The target is Gp37, a phage protein from Gammaproteobacteria; the sequence shown may be only one domain of it.

Target sequence: MTTLADIQAAMVATIKDKLPKLKTCEVHEGRFDANELKRVAGRCPAVYIACLGVGQPINEGSTFAPLRWGAFVVTKDAPRSDRNSQALNLVQAVNVILAAQAWGLDETRSEPERVTSQNLFSTSTSAQGVSMWAVTWTQEFQLDSGLDWDSLNDFLSAAGDSTTTDGAAITTQQTLPGATS

The site considered here is a loop running from Ala99 to Glu113, joined by Gln142 on a neighbouring strand. It offers small residues (Ala99, Ala100, Ala102, Gly104), a run of acids (Asp106, Glu107, Glu111, Glu113) and, among them, the basic Arg109. Such a surface could plausibly receive both greasy and positively charged side chains. Every structure and every binding effect described below was computed, and none was measured in a laboratory.

The binder was a 64-residue minibinder. Its contacts came mainly from two helices, called helix 1 and helix 2, and from the loop after helix 2. For the starting sequence, the modelling gave no dependable placement on the target. Each trial altered the best design so far, called the parent.

Starting design: SIFEKEYPIQGYKLSVKTTEDPEEIEKFVRFLERLALIDPEEFRKNAIKMLKKNFKGEYTLEKL

Trial 1 tested p.Lys49Arg, on helix 2. Because the starting design had no reliable pose, the contacts of the original lysine could not be stated. Computed binding went up, and the edit was carried into the parent. Arg49 now lay against the target's Asp106 and formed a salt bridge with it. A positive side chain suits an acid, but lysine is positive too, and without an earlier pose to compare, the source of the gain stayed open.

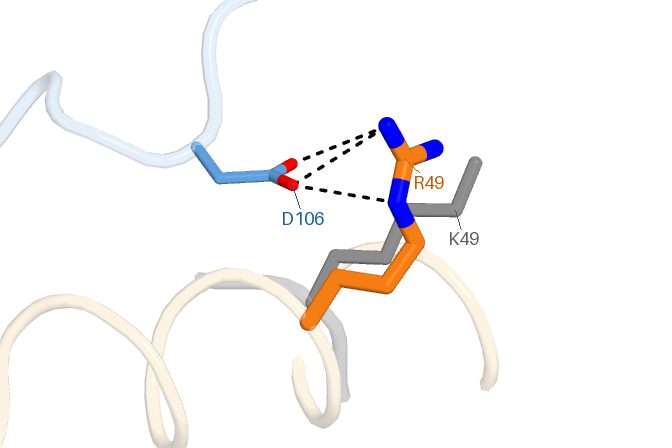
Close-up of p.Lys49Arg, with the old side chain in gray, the new one in orange and the target's Asp106 in blue. In every panel, a dashed line is a polar contact in that particular model; the description keeps to bonds found in a majority of the models.

Trial 2 tested p.Arg44Ala, also on helix 2. Arg44 had made no lasting contact with the target. Computed binding went up by a large margin, and the parent now carried Ala44 with Arg49. Ala44 did not touch the target either. Elsewhere, the binder's Glu42 gained a hydrogen bond to the backbone of Gly104 and Phe55 came to rest on Arg109, while Glu20 lost a salt bridge with Arg109. Glu24 moved off Ile58 and away from the like-charged Glu140. These shifts accompanied the gain, but do not explain its size.

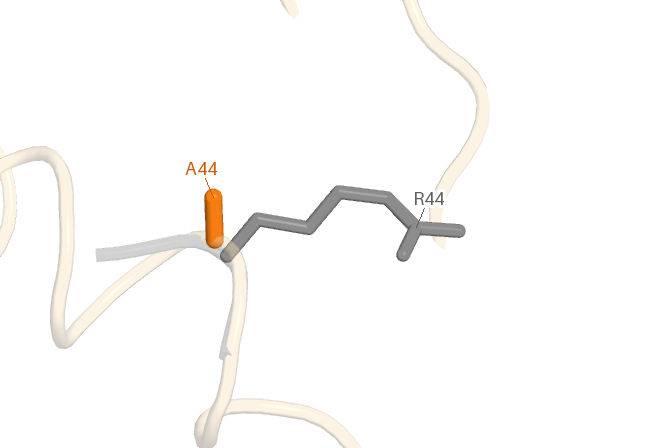
Close-up of p.Arg44Ala, with the old binder laid onto the new pose and no target residue near enough to be drawn.

Trial 3 tested p.Phe55Ile, in the loop after helix 2, where Phe55 had been resting on the target's Arg109. Computed binding went down. Ile55 still touched Arg109, Phe31 now reached that residue as well, and Arg34 lay against Glu111, but the salt bridge between the binder's Lys27 and Glu113 was gone. Isoleucine lacks the aromatic ring that can pair well with an arginine's charged group, which may account for part of the loss. The parent was unchanged.

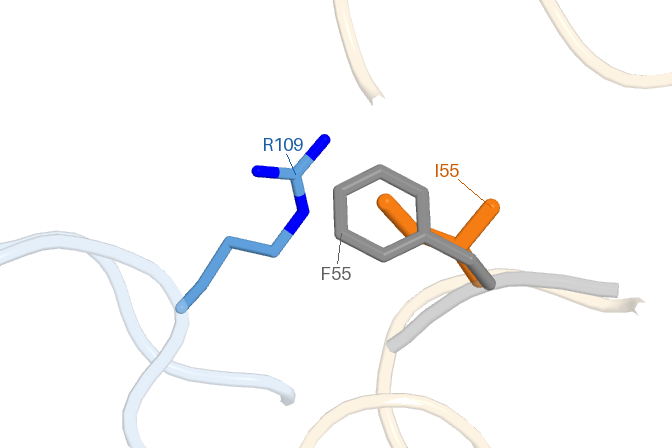
Close-up of p.Phe55Ile beside the target's Arg109.

Trial 4 tested p.Arg34Met, on helix 1. In the parent, Arg34 formed a salt bridge with the target's Glu111. Computed binding went down steeply, so Arg34 was kept. Met34 made only slight contact with Ala100. The likely reason is charge: methionine is neutral and cannot replace a salt bridge to an acid.

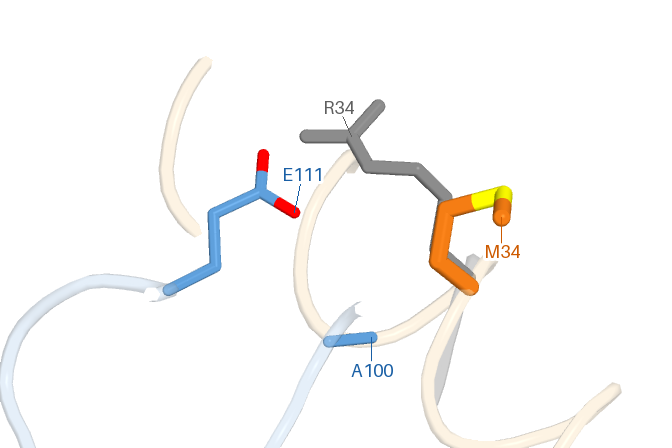
Close-up of p.Arg34Met, with the target's Ala100 and Glu111.

Trial 5 tested p.Asn54Tyr, near the end of helix 2. The side chain of Asn54 had formed hydrogen bonds to the backbone of Asp106 and Thr108 and another to Gln142, and the residue's own backbone had bonded to Arg109. It also lay against Arg109 and Gln142. Computed binding went down sharply, and the parent stayed as it was. No trustworthy pose remained, so the contacts of Tyr54 could not be read. Tyrosine is much bulkier than asparagine, and probably could not occupy the same closely bonded spot.

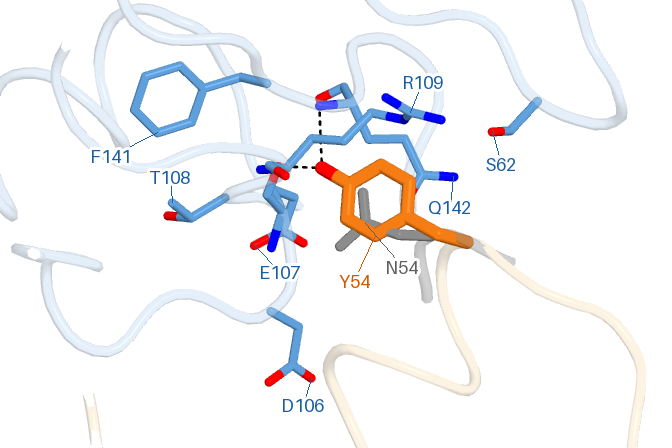
Close-up of p.Asn54Tyr, with the target's Ser62, Asp106, Glu107, Thr108, Arg109, Phe141 and Gln142.

Trial 6 tested p.Lys53Arg, on helix 2. Lys53 had rested on Asp106 and Glu107 and held a salt bridge with Glu107. Computed binding was essentially level, and the lysine was retained. Arg53 kept its contact with Asp106, gave up the salt bridge, and gained contact with Gln142 and a hydrogen bond to Ser145. Both side chains are long and positive, and the new polar contacts may have offset the lost one.

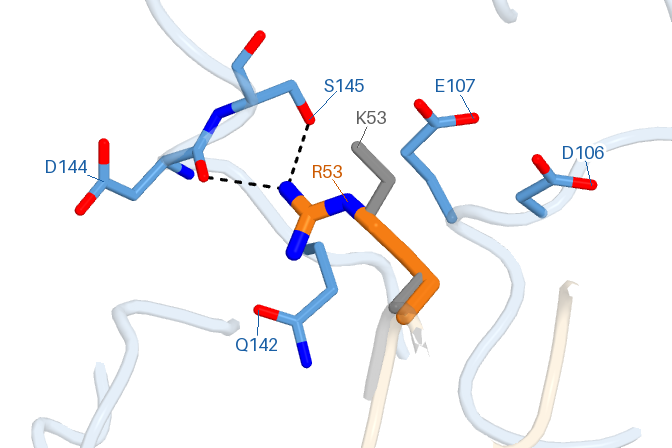
Close-up of p.Lys53Arg, with the target's Asp106, Glu107, Gln142, Asp144 and Ser145.

Trial 7 tested p.Met50Leu, on helix 2, where Met50 had nestled against the target's Ala102 and Asp106. Computed binding went down by a wide margin, and Met50 stayed. Leu50 held on to Asp106 but not Ala102. Phe31 also left Ala102, and Glu42 lost its hydrogen bond to Gly104, although Lys53 gained one to Ser145. Both residues are greasy, so the shorter reach of leucine is the more likely cause.

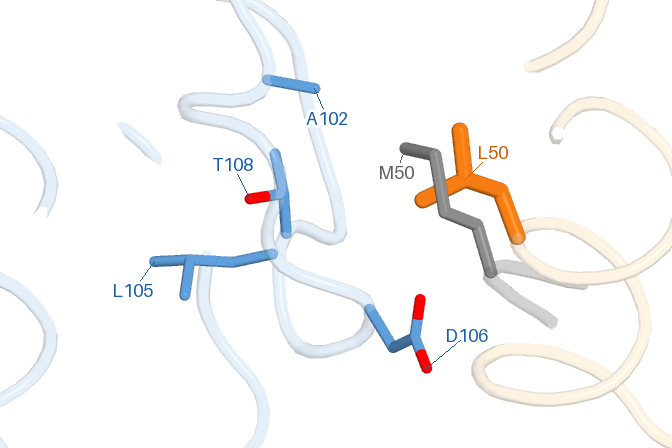
Close-up of p.Met50Leu, with the target's Ala102, Leu105, Asp106 and Thr108.

Trial 8 returned to position 49 with p.Arg49Met. The arginine in the parent lay against Asp106 and formed a salt bridge with it. Computed binding hardly moved, and Arg49 was kept. Met49 only grazed Asp106. The salt bridge therefore appeared to add little to the prediction, perhaps because a charged pair at a surface can also be satisfied by water.

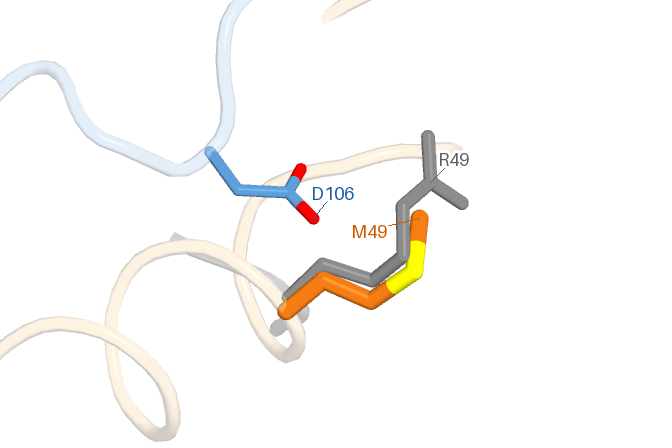
Close-up of p.Arg49Met beside the target's Asp106.

Trial 9 tested p.Asn46Arg, on helix 2. Asn46 had made no more than glancing contact with Gly104, Leu105 and Asp106. Computed binding went up, and the edit joined the parent, which now carried Ala44, Arg46 and Arg49. Arg46 lay against Gly104, formed a hydrogen bond to its backbone, and made a salt bridge with Asp106. Met50 also reached Thr108, while Glu42 gave up its bond to Gly104. A longer, positive side chain beside an acid is the probable reason.

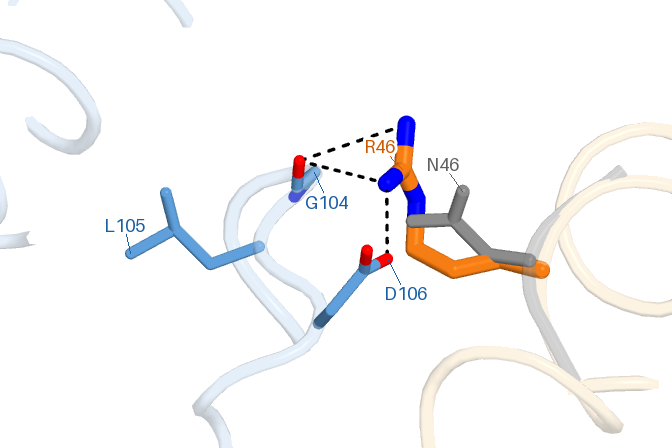
Close-up of p.Asn46Arg, with the target's Gly104, Leu105 and Asp106.

Trial 10 tested p.Glu42Lys, at the start of helix 2. In the new parent, Glu42 merely brushed Gly104. Computed binding went down, and the glutamate was kept. Lys42 made equally faint contact with Gln101 and Gly104. The clearer losses lay elsewhere: Arg49 no longer rested on Asp106, nor Met50 on Thr108. The edit reversed a charge, but the contacts do not show how that led to the decline.

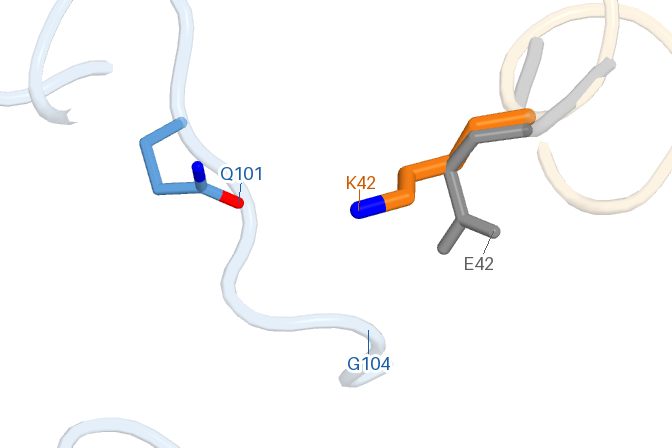
Close-up of p.Glu42Lys, with the target's Gln101 and Gly104.

Trial 11 tested p.Glu42Leu at the same position, replacing the same faint touch on Gly104 with a greasy side chain. Computed binding again went down, leaving the parent as before. Leu42 did settle on Gly104, but Arg46 lost its packing there, and Met50 withdrew from Ala102 and Thr108. The new contact perhaps came at the expense of better ones nearby.

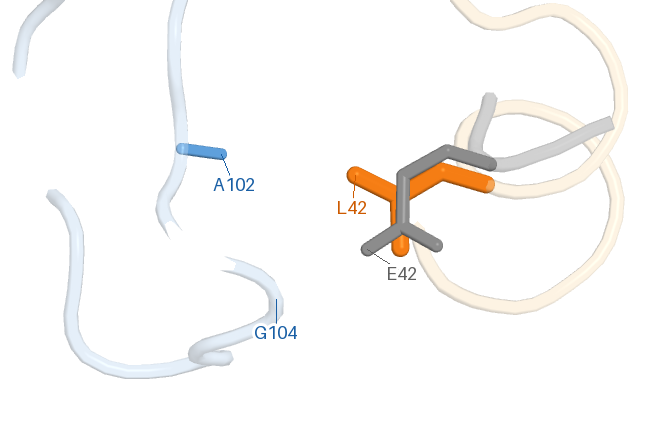
Close-up of p.Glu42Leu, with the target's Ala102 and Gly104.

Trial 12 tested p.Phe28Trp, on helix 1. Phe28 had rested on the target's Arg109. Computed binding went down heavily, and Phe28 remained. Trp28 kept that contact and even added a hydrogen bond to the backbone of Arg109, but the neighbouring Phe31 lost Ala102, Thr108 and Ser110. Tryptophan is larger than phenylalanine, and its extra bulk may have disturbed how the helix sat.

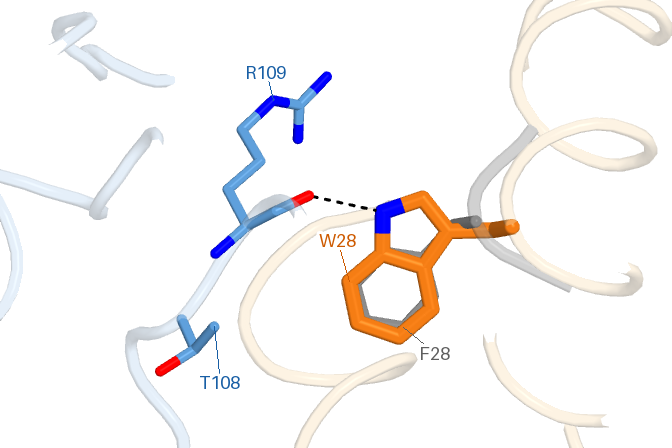
Close-up of p.Phe28Trp, with the target's Thr108 and Arg109.

Trial 13 tested p.Arg49Leu, now with Arg46 present. Arg49 had again been packed against Asp106 and joined to it by a salt bridge. Computed binding was practically unchanged, and the arginine was retained. Leu49 still lay against Asp106, without the charge pairing. As with methionine, a neutral side chain was tolerated here, which suggests that position 49 does not depend on charge.

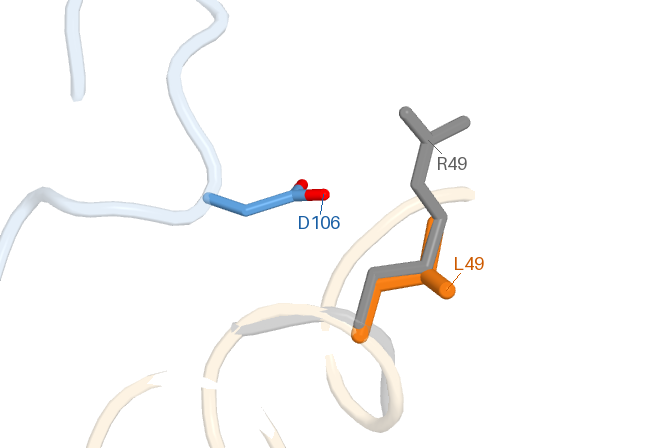
Close-up of p.Arg49Leu beside the target's Asp106.

Trial 14 tested p.Ile38Tyr, at the far end of helix 1, where Ile38 had lain against Ala99. Computed binding stayed about where it was, and the isoleucine was kept. Tyr38 covered both Ala99 and Ala100, Phe31 gained contact with Arg109, and Arg46 packed on Asp106. The larger ring found room beside these small alanines, but the added contact brought no clear predicted benefit.

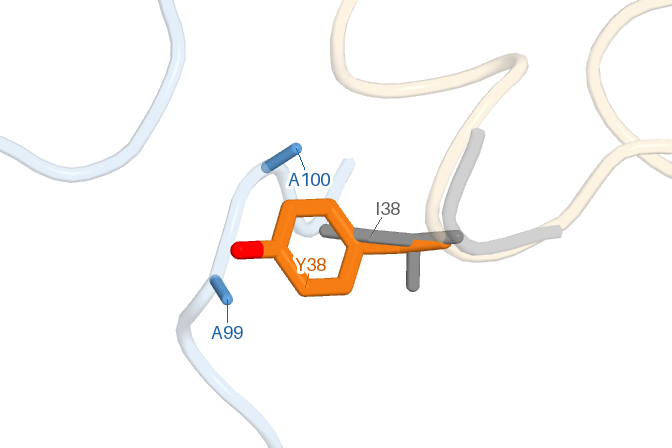
Close-up of p.Ile38Tyr, with the target's Ala99 and Ala100.

Trial 15 tested p.Leu35Phe, on helix 1. Leu35 had only skimmed Ala100. Computed binding showed no real change, and Leu35 stayed. Phe35 packed on Ala102, but Phe31 left that same residue, Ile38 left Ala99, and Met50 left Thr108. The bigger side chain seems to have traded one set of greasy contacts for another.

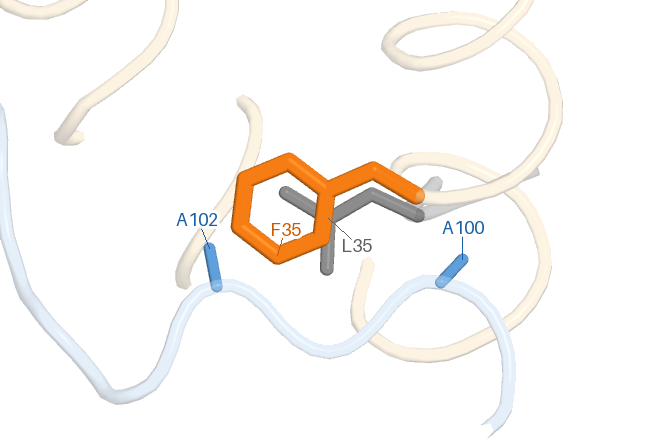
Close-up of p.Leu35Phe, with the target's Ala100 and Ala102.

Trial 16 tested p.Phe31Met, in the middle of helix 1. Phe31 had spread across Ala100, Ala102, Thr108, Ser110 and Glu111. Computed binding went down severely, so the phenylalanine was kept. Met31 touched only Ser110 and Glu111, while the backbone of Asn54 gained a hydrogen bond to Arg109. Methionine is greasy but lacks a broad ring, and it probably could not cover the same patch.

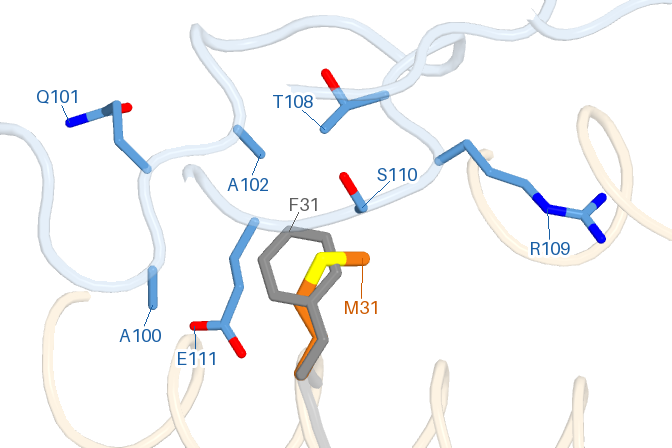
Close-up of p.Phe31Met, with the target's Ala100, Gln101, Ala102, Thr108, Arg109, Ser110 and Glu111.

Trial 17 tested p.Arg46Asp, on helix 2. Arg46 had packed on Gly104, bonded to its backbone, and formed a salt bridge with Asp106. Computed binding went down drastically, and the parent kept Arg46. Asp46 placed one negative charge near another, that of Asp106, and Met50 lost Thr108, although Asn54 gained contact with Gln142. Repulsion between like charges, together with the lost salt bridge, is the likely reason.

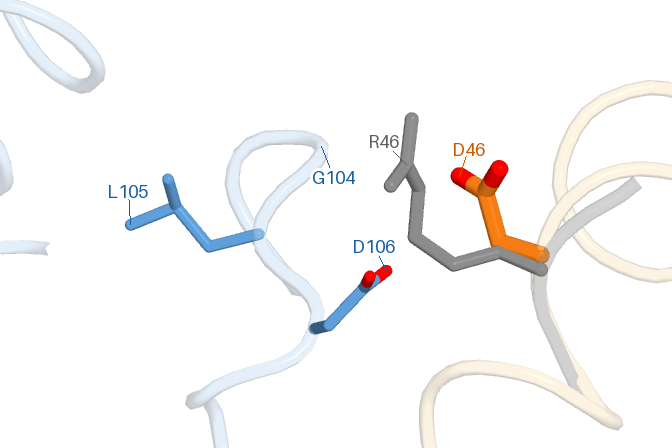
Close-up of p.Arg46Asp, with the target's Gly104, Leu105 and Asp106.

The best design overall was therefore the parent from trial 9, which differed from the start by p.Arg44Ala, p.Asn46Arg and p.Lys49Arg. Its computed binding was far above that of the starting design, and its modelled pose was a confident one.

Final design: SIFEKEYPIQGYKLSVKTTEDPEEIEKFVRFLERLALIDPEEFAKRAIRMLKKNFKGEYTLEKL

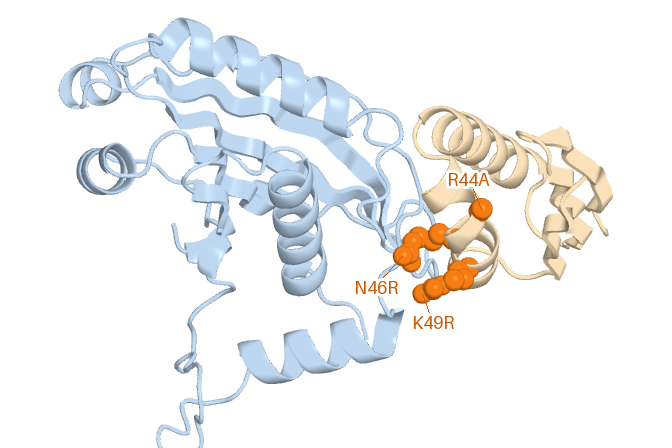
The whole final complex, with the target in pale blue, the binder in pale orange, and the side chains that differ from the start as orange spheres.

Taken together, the predictions favored a binder that covers the loop's small residues with greasy side chains and meets its acids with positive ones. On helix 1, position 31 called for phenylalanine, broad enough to span Ala100 to Glu111, and position 34 for an arginine facing Glu111. Arg109 was best met by phenylalanine at positions 28 and 55; a larger aromatic at 28 or a branched aliphatic at 55 lowered computed binding. On helix 2, methionine at 50 outperformed leucine, and asparagine at 54, which bonded to the target's backbone, did not tolerate tyrosine. Position 46 favored arginine beside Gly104 and Asp106, and an acid there was strongly disfavored.

Other positions were more forgiving. Position 53 accepted lysine or arginine, and positions 35 and 38 accepted a larger aromatic without clear gain. At 49, arginine improved on lysine in the starting design, yet methionine and leucine later did as well as arginine, so its salt bridge should not be treated as essential. Glutamate at 42 was better kept, and alanine at 44 was strongly favored over arginine, though the contacts explain neither preference. Glu24 and Lys27 formed salt bridges with Arg109 and Glu113 in the final model, but neither was varied, so their importance remains untested. The main things to avoid were negative charge near Asp106, loss of the positive charge facing Glu111, and changes of size or shape where the helices sit close to the loop.